# Nanobody mutations against a Burkholderiaceae phage tail assembly protein

The target is a phage tail assembly protein from Burkholderiaceae, possibly one domain of it: MDSNVDSNVASDATDRVDSVTIRLNYPATFDGVVRDTLTLRRPKVRDMRAAQKIAPGDEEGQELAIFAALAGVSPNDLEGMDLGDYHRVQDAYFRLTSAGKNQPENAQGAGKAAA

The starting nanobody, numbered sequentially along the chain: EVQLVESGGGLVQPGGSLRLSCAASGFTISFRIMSWVRQAPGKGLEWIGRIFSDGTIDYNPSLQSLVTISRDNSKNTLYLQMNSLRAEDTATYYCARARLVGGGVMDYWGQGTTVTVSS

This is the structural model for those sequences.
């Protein structure tokens, strides 16, 4: 669902955020242009499925693919970013995908079990 | 191997304070989004707050006056400072790491540290 339903409406459920803009501490080149920001749109299920198809079994590759799609840039250009700025893109993605839903009952891990 | 080890729990009187620690190994804590979560006896899990890679912090609004999350990157350690503790804050406290892809679920949890608030 591409719900851009009135991002300025204070609903009883959530604040709807359609995109996020990340200020880069170290400007980078995208499509030949040096930029100091990136804007990520909200991901859809198709974005995740496409990333999984591009980089099966490779979480870091899937992440790169999905960020490229959301920002409308090439994966190669993302690889040219400062690593610290890349982590700030990761933070932004989390905020878009977890709109107050970082609930413990949804926590599932491939690693150590919770006590 | 990723490990998270909580410590600092114990018995404390009402009105008291405690600082909990979460020592991380197998990854750099400042590169990941980390959360504190608690579970009171017989209750479900309750999210306390999270710290982002850039150091910004989101708190559960109902607990924000009780807690402060901080991080010491040189020790690869997350902290939870709790003040003005009440009996209802008795719980096992966990730190957890957010998964990169897949919408905010936690992929690694510590064993927990128990805080008991009683007179």
């Amino acid at each position: 669902m591409d719900s851009n339903v009135d991002s300025n409406v204070a609903s009883d459920a959530t604040d709807r955020v359609d995109s996020v803009t990340i200020r880069l501490n170290y400007p980078a080149t995208f499509d030949g242009v040096v930029r100091d920001t990136l804007t990520l749109r909200r991901p859809k299920v198709r974005d995740m499925r496409a990333a999984q198809k591009i980089a099966p079994g490779d979480e870091e590759g899937q992440e790169l693919a999905i960020f490229a799609a959301l920002a409308g840039v090439s994966p190669n250009d993302l690889e040219g970013m400062d690593l610290g700025d890349y982590h700030r893109v990761q933070d932004a993605y989390f905020r878009l995908t977890s709109a107050g839903k970082n609930q413990p009952e949804n926590a599932q891990g491939a690693g150590k079990a919770a006590a | 191997e990723v490990q998270l080890v909580e410590s600092g729990g114990g018995l404390v009187q009402p009105g008291g304070s405690l600082r909990l620690s979460c020592a991380a190994s197998g990854f750099t804590i400042s590169f990941r989004i980390m959360s504190w979560v608690r579970q009171a006896p017989g209750k479900g899990l309750e999210w306390i707050g999270r710290i982002f890679s850039d150091g910004t912090i989101d708190y559960n609004p109902s607990l924000q006056s009780l807690v402060t999350i901080s991080r010491d990157n040189s020790k690869n350690t997350l902290y939870l400072q709790m003040n003005s503790l009440r009996a209802e804050d008795t719980a096992t406290y966990y730190c957890a790491r957010a998964r990169l892809v897949g919408g905010g679920v936690m992929d690694y949890w510590g064993q927990g540290t128990t805080v008991t608030v009683s007179s």

All structures and outcomes here are computed rather than measured, with each mutation's effect inferred from a prediction of the complex.

## 1. I33L/Y108R

This pair is predicted to destabilize the complex, so the starting design remains the parent, the best design so far. In the parent, Ile33 of CDR1 rests against target Phe94, while Tyr108 of CDR3 has no consistent partner. The mutant cannot be placed reliably on the target. Leucine's different branching may spoil the fit to Phe94, but the two mutations cannot be separated here.

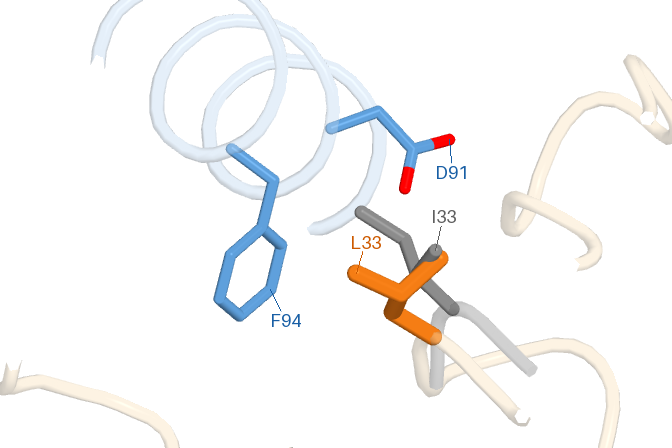
I33L beside target Asp91 and Phe94, with the old side chain in gray, the new one in orange and target residues in blue. Throughout, dashed lines are the polar contacts of just the one model drawn; some don't hold up in repeat predictions, and the text doesn't count them.

## 2. F52K

Predicted affinity is far lower with F52K. The parent's Phe52, in CDR2, lies across Asp91, Phe94 and Arg95 of a target helix. Lysine could in principle pair with Asp91, but it gives up the flat ring and brings a positive charge toward Arg95. That is a plausible explanation only, since the mutant has no dependable pose.

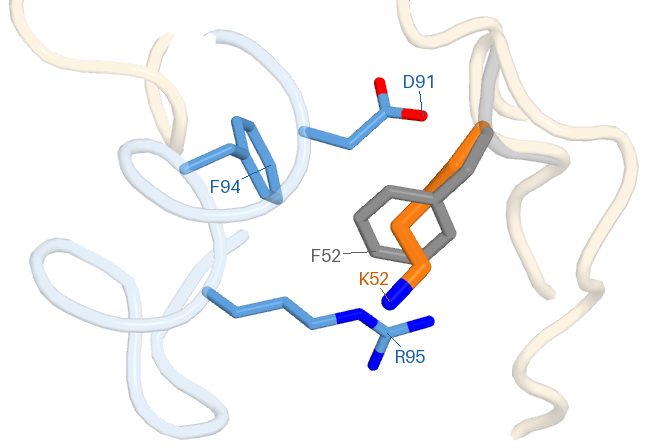
F52K laid onto the parent's pose, with target Asp91, Phe94 and Arg95.

## 3. I33W/R50S

The I33W/R50S mutant is expected to be a weaker binder. Binder Ile33 and Arg50, the latter in CDR2, both touch target Phe94 in the parent, so this enlarges one neighbor of that ring and shrinks another. The resulting binding mode is too uncertain to show any new contacts.

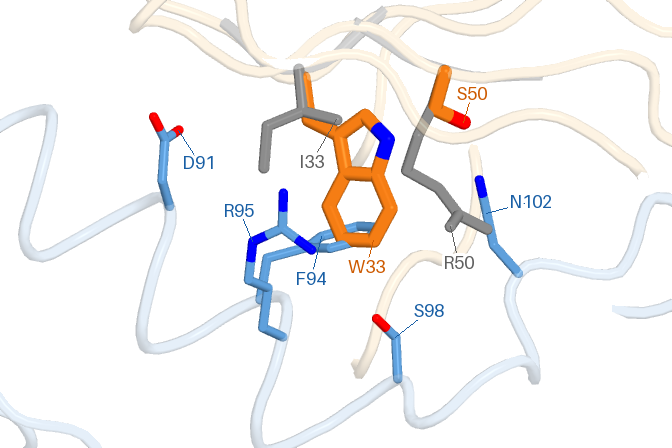
I33W/R50S laid onto the parent's pose, with target Asp91, Phe94, Arg95, Ser98 and Asn102.

## 4. R50S

Alone, R50S leaves predicted affinity about the same, and it is not kept. The short serine loses arginine's contact with target Phe94, the pose shifts, and binder Leu100 picks up target Glu60. Since this is tolerated, I33W is the likelier culprit in mutant 3, perhaps because tryptophan is too bulky beside Phe94.

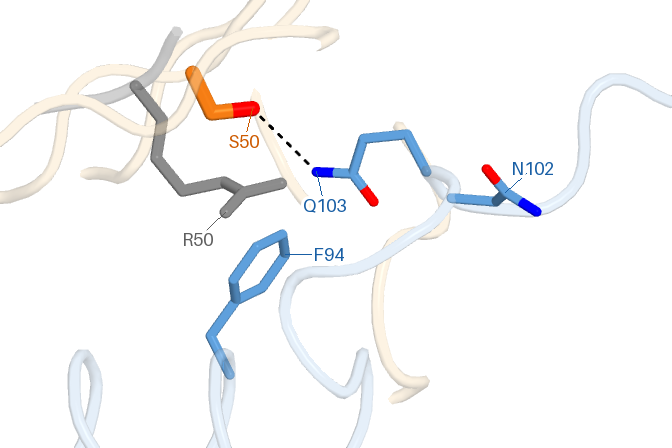
R50S with target Phe94, Asn102 and Gln103.

## 5. D58A

D58A is computed to be roughly neutral, and the parent stays. Asp58 in CDR2 forms a salt bridge with target Arg95, whereas alanine makes no lasting contact. The bridge seems to add little overall, as often happens when two charges must shed water to pair.

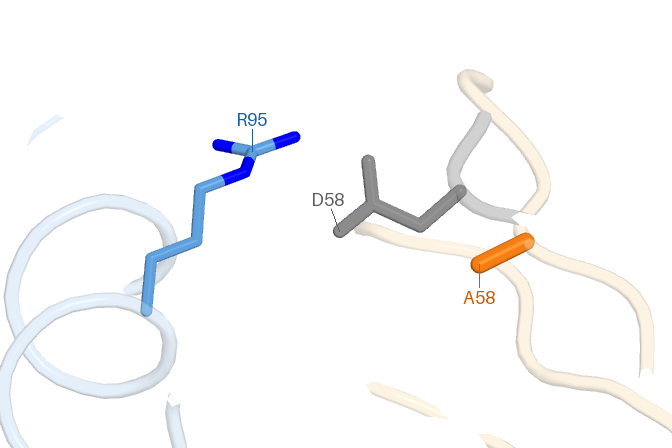
D58A next to target Arg95.

## 6. F52W

F52W is computed to be unfavorable. Where binder Phe52 covers target Asp91, Phe94 and Arg95, the tryptophan mutant gives no trustworthy placement. Being aromatic is apparently not enough, and the larger indole may not fit a site that suits a single ring.

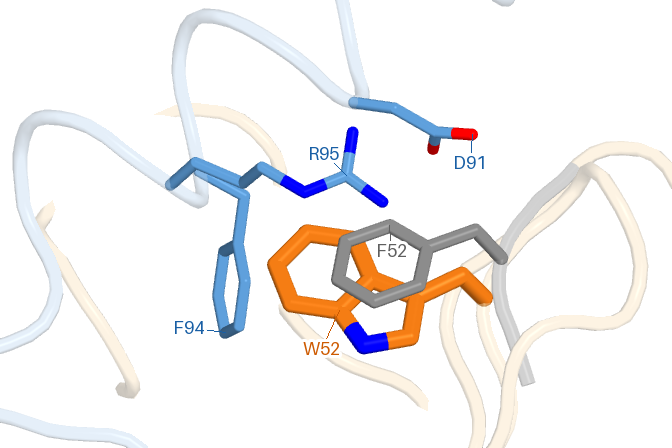
F52W with target Asp91, Phe94 and Arg95.

## 7. V105Y/Y108Q

With V105Y/Y108Q, predicted affinity is essentially unchanged, and neither mutation is carried forward. These CDR3 positions have no regular target partner before or after, which may be why they accept such different side chains. Binder Leu100 gains a backbone hydrogen bond with target Glu59, without evident benefit.

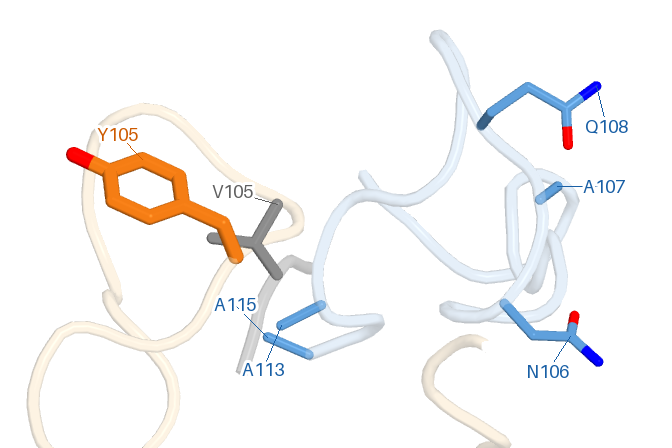
V105Y with target Asn106, Ala107, Gln108, Ala113 and Ala115.

## 8. A98I

A98I is predicted to stabilize the complex, and this mutant becomes the parent. Position 98 in CDR3 touches target Phe94 as either alanine or isoleucine, but the larger, branched side chain probably buries more of the ring. Next door, binder Arg99 also comes into contact with target Glu59, which may contribute.

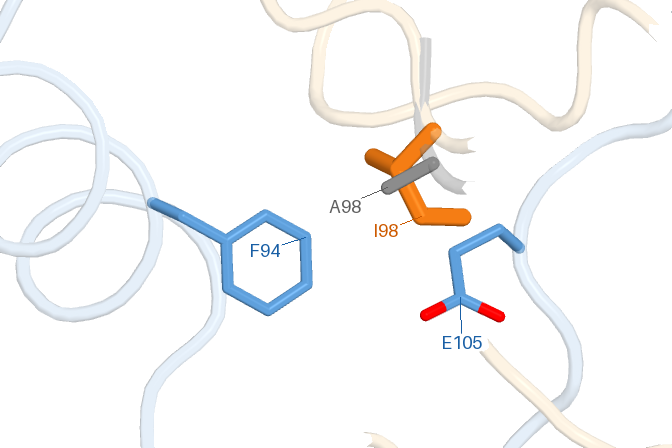
A98I with target Phe94 and Glu105.

## 9. F52N/G104S

Relative to the new parent, F52N/G104S has lower predicted affinity. Binder Asn52 still reaches target Asp91 but not Phe94 or Arg95, and binder Thr56 loses its hydrogen bond to Arg95. In CDR3, Gly104 only grazes target Phe94 and Asn106, while serine sits against Phe94 and hydrogen-bonds to target Thr97.

Binder Ser53 also gains a hydrogen bond to target Gln90, and binder Asp54 a contact with target Arg88. Losing the ring at 52 probably outweighs these additions, although neither mutation is tested alone.

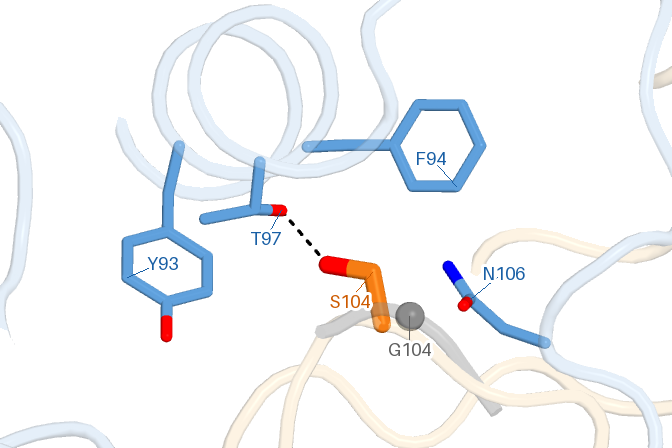
G104S with target Tyr93, Phe94, Thr97 and Asn106.

## 10. V105T

V105T makes no appreciable difference to predicted affinity and is set aside. In this parent, binder Val105 brushes Asn106 and Gln108 in a target loop, and the similarly shaped threonine brushes only Asn106. With so little contact, exchanging a methyl for a hydroxyl presumably matters little.

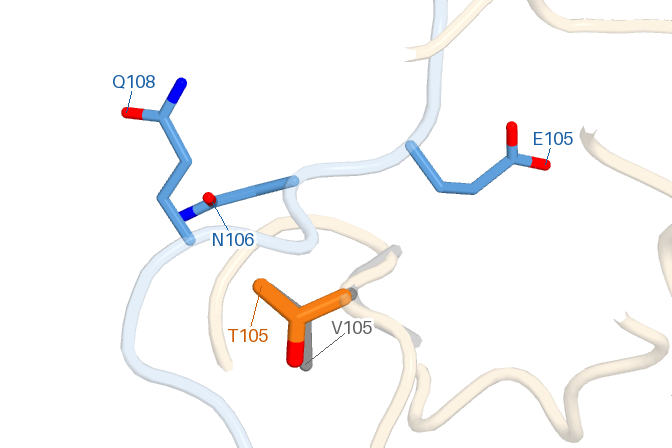
V105T with target Glu105, Asn106 and Gln108.

## 11. V105R

The V105R mutant is expected to bind about as well as the parent, which is retained. The long arginine makes fuller contact with target Asn106 and Gln108 than valine does, and binder Met106 now meets target Glu105. Extra contact with this polar loop seems to earn little.

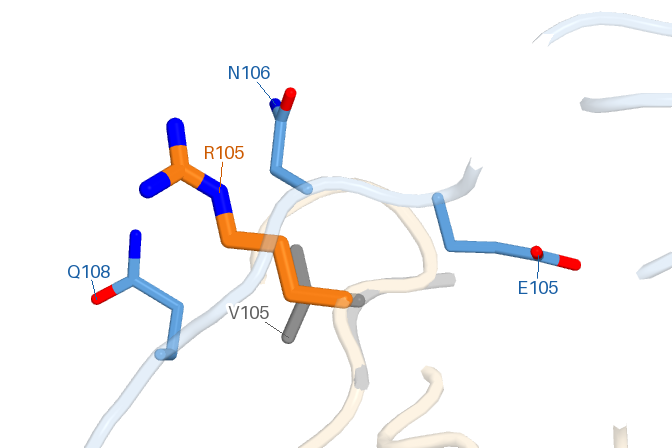
V105R with target Glu105, Asn106 and Gln108.

## 12. V101L

Predicted affinity is higher with V101L, which joins A98I in the parent. Val101 in CDR3 touches target Gln62 and Glu63. Leucine keeps both and extends to target Met48 and Tyr93, suggesting that its extra length reaches nonpolar surface among the helices.

Elsewhere, binder Phe31 gains target Leu83, and binder Leu100 gains target Phe67. Binder Arg99 takes over from Arg32 in a salt bridge with target Glu59, while framework Trp47 loses target Pro104. The benefit may therefore be spread beyond the leucine itself.

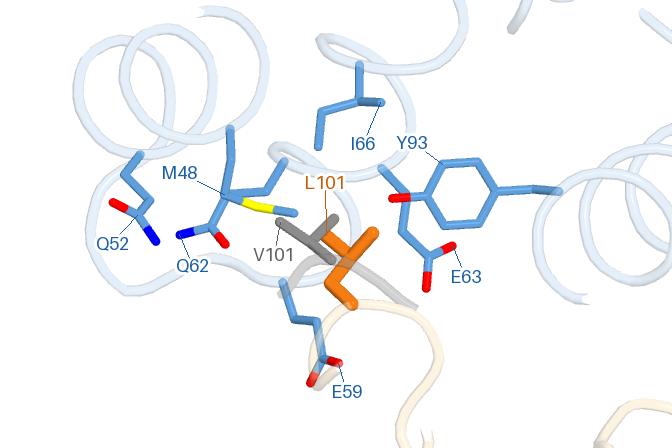
V101L among target Met48, Gln52, Glu59, Gln62, Glu63, Ile66 and Tyr93.

## 13. S53G/Y108T

Together, S53G/Y108T are computed to be unfavorable. Ser53 in CDR2 hydrogen-bonds to target Asp91 through both backbone and side chain, and glycine keeps only the backbone bond. Binder Tyr108's faint contact with target Lys112 disappears with threonine. In the framework, Trp109 loses target Gly111 and Trp47 regains target Pro104. The missing side chain at 53 or a floppier CDR2 could be responsible, but so could Y108T.

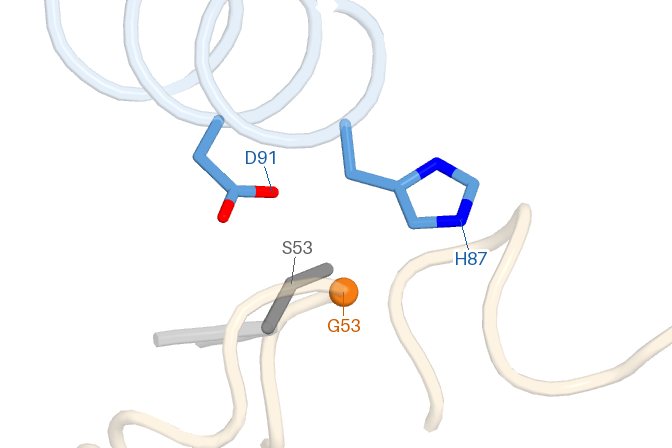
S53G with target His87 and Asp91.

## 14. L101K

L101K is predicted to destabilize the complex severely. Binder Leu101 nestles among target Met48, Gln62, Glu63 and Tyr93, whereas lysine merely skims Glu59 and Gln62. Despite the nearby glutamates, this site appears to prefer a nonpolar side chain.

The nanobody shifts, its Leu100 losing target Glu63 and Phe67 and its Trp109 losing target Gly111. New contacts do not compensate: binder Ser35 and Ile98 reach target Glu105, and binder Pro61 reaches target Asn102.

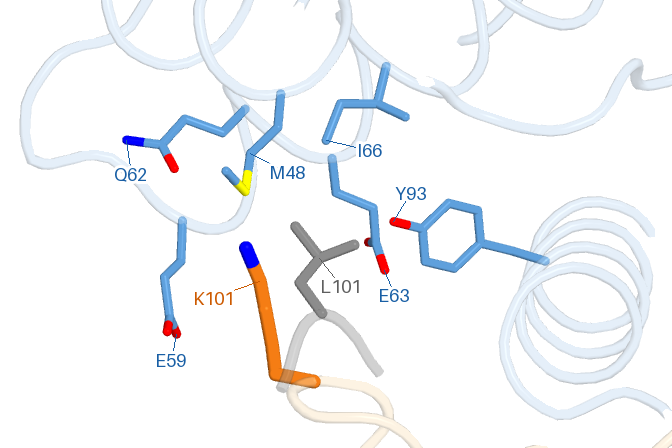
L101K with target Met48, Glu59, Gln62, Glu63, Ile66 and Tyr93.

## 15. F52E

A much weaker binder is expected from F52E. The glutamate forms a salt bridge with target Arg95, but it also presses a negative charge against target Asp91 and lacks phenylalanine's contact with target Phe94. The pose moves, with binder Val105 gaining target Gln108 and binder Trp109 losing target Gly111. The ion pair seems a poor exchange for lost ring packing and added repulsion.

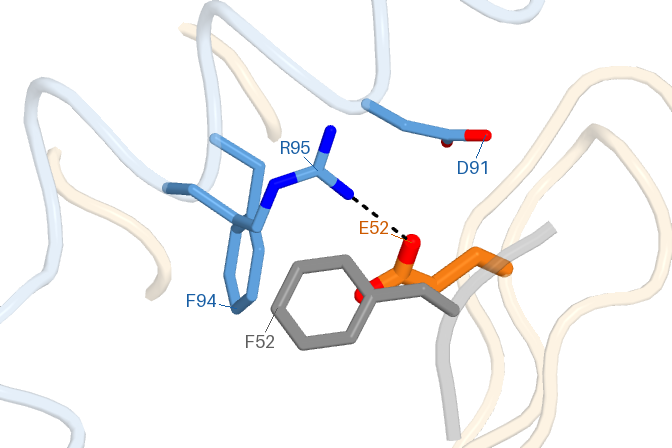
F52E with target Asp91, Phe94 and Arg95.

## 16. I98W

I98W is computed to be strongly unfavorable. Tryptophan still touches target Phe94, as isoleucine does, but the nanobody is displaced. Binder Arg99 loses its salt bridge to target Glu59 and binder Trp109 leaves target Gly111, while binder Ser53 and Asp54 settle against target His87 and Asp91, respectively. Taken with mutant 8, this suggests room at 98 for more than a methyl group but less than an indole.

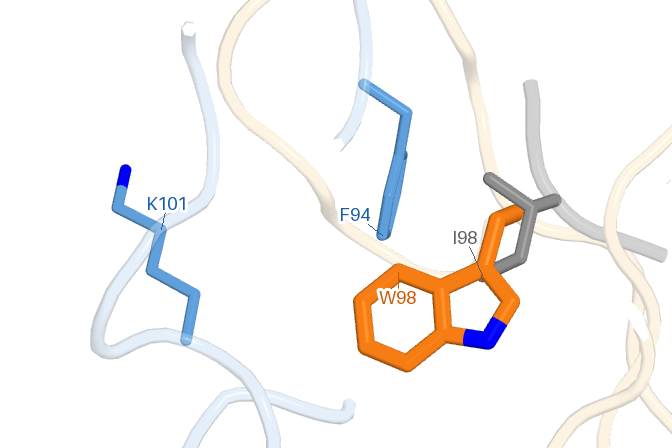
I98W with target Phe94 and Lys101.

## 17. S53I/I98V

The S53I/I98V mutant is expected to be a stronger binder and becomes the parent. Binder Ile53 gives up serine's side-chain hydrogen bond to target Asp91, keeps the backbone one, and lies along target His87, Gln90 and Asp91. Binder Val98 preserves the contact with target Phe94. Framework Leu45 and Trp47 gain target Ala107 and Pro104, respectively.

Broader coverage of the helix by Ile53 is an attractive explanation, but valine might also fit better at 98, so the credit belongs to the pair.

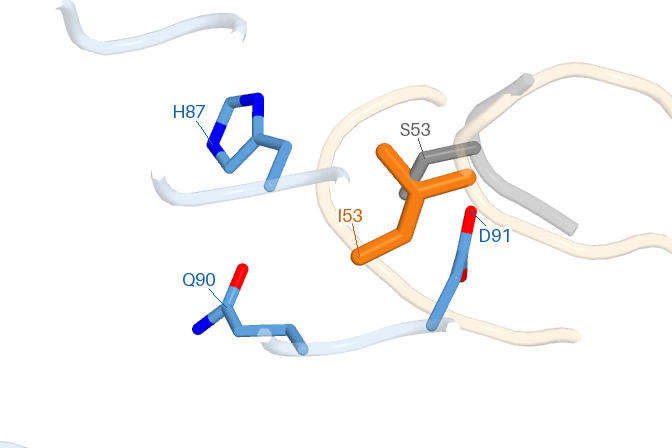
S53I with target His87, Gln90 and Asp91.

## 18. D58R

D58R lowers predicted affinity and is dropped. Binder Asp58's salt bridge with target Arg95 gives way to two positive charges close together. Alanine is tolerated here in mutant 5, albeit on an earlier parent, so repulsion is a likelier cause than the missing bridge.

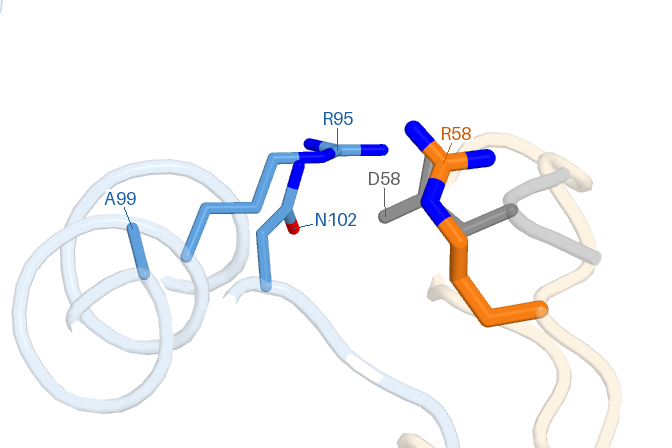
D58R with target Arg95, Ala99 and Asn102.

## 19. F52E

On the current parent, F52E again gives far lower predicted affinity and is rejected. Binder Glu52 touches and pairs with target Arg95, but it sits near the like charge of target Asp91 and leaves target Phe94 without the ring contact. Binder Leu101 also trades target Ile66 for Met48. The mutations at 53 and 98 apparently do not make Phe52 dispensable.

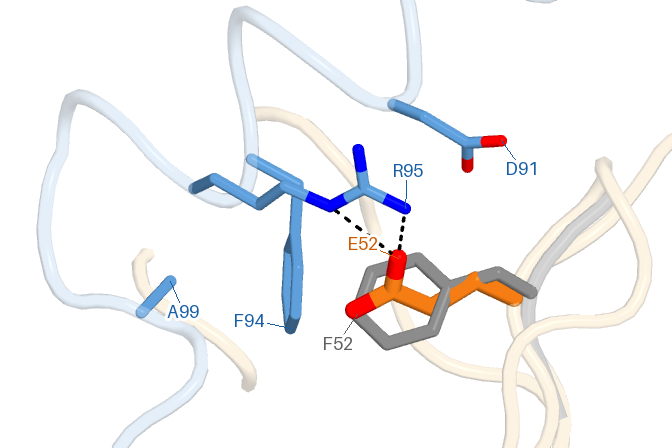
F52E with target Asp91, Phe94, Arg95 and Ala99.

## The best design

Mutant 17 ranks highest, carrying S53I/A98V/V101L relative to the start. Its predicted affinity is far higher than the starting design's, and its interface is modelled with confidence.

Its sequence: EVQLVESGGGLVQPGGSLRLSCAASGFTISFRIMSWVRQAPGKGLEWIGRIFIDGTIDYNPSLQSLVTISRDNSKNTLYLQMNSLRAEDTATYYCARVRLLGGGVMDYWGQGTTVTVSS

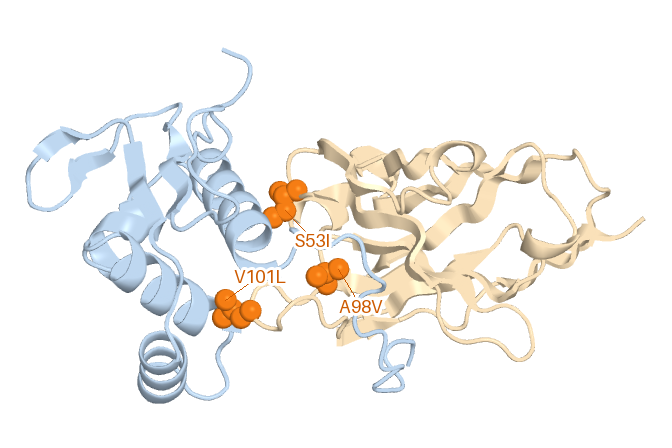
The whole final complex, with the target in pale blue, the binder in pale orange and the side chains that differ from the start as orange spheres.

## What this target wants from a binder

The predictions favor well-fitted nonpolar side chains along the target helix from His87 to Arg95, especially around Phe94. Phenylalanine at binder position 52 outranks every replacement tried. Position 98 suits a medium, branched residue such as isoleucine or valine, and Ile53 is favored in combination with Val98. Binder Ile33 is probably worth keeping, though it is only changed alongside other mutations.

A second patch, around target Gln62, Glu63, Ile66 and Tyr93, holds binder Leu101, which is favored over valine and strongly over lysine. In the final model, binder Leu100 spans both patches, binder Arg99 pairs with target Glu59, and framework Leu45, Trp47 and Trp109 meet the target's C-terminal loop, but none of these is tested by mutation.

Binder position 105 accepts varied side chains without predicted gain, and Arg50 or Asp58 can be shortened in the starting design at little computed cost. The predictions argue against tryptophan at 52, 98 and probably 33, either charge at 52, lysine at 101, and a positive charge at 58 facing target Arg95.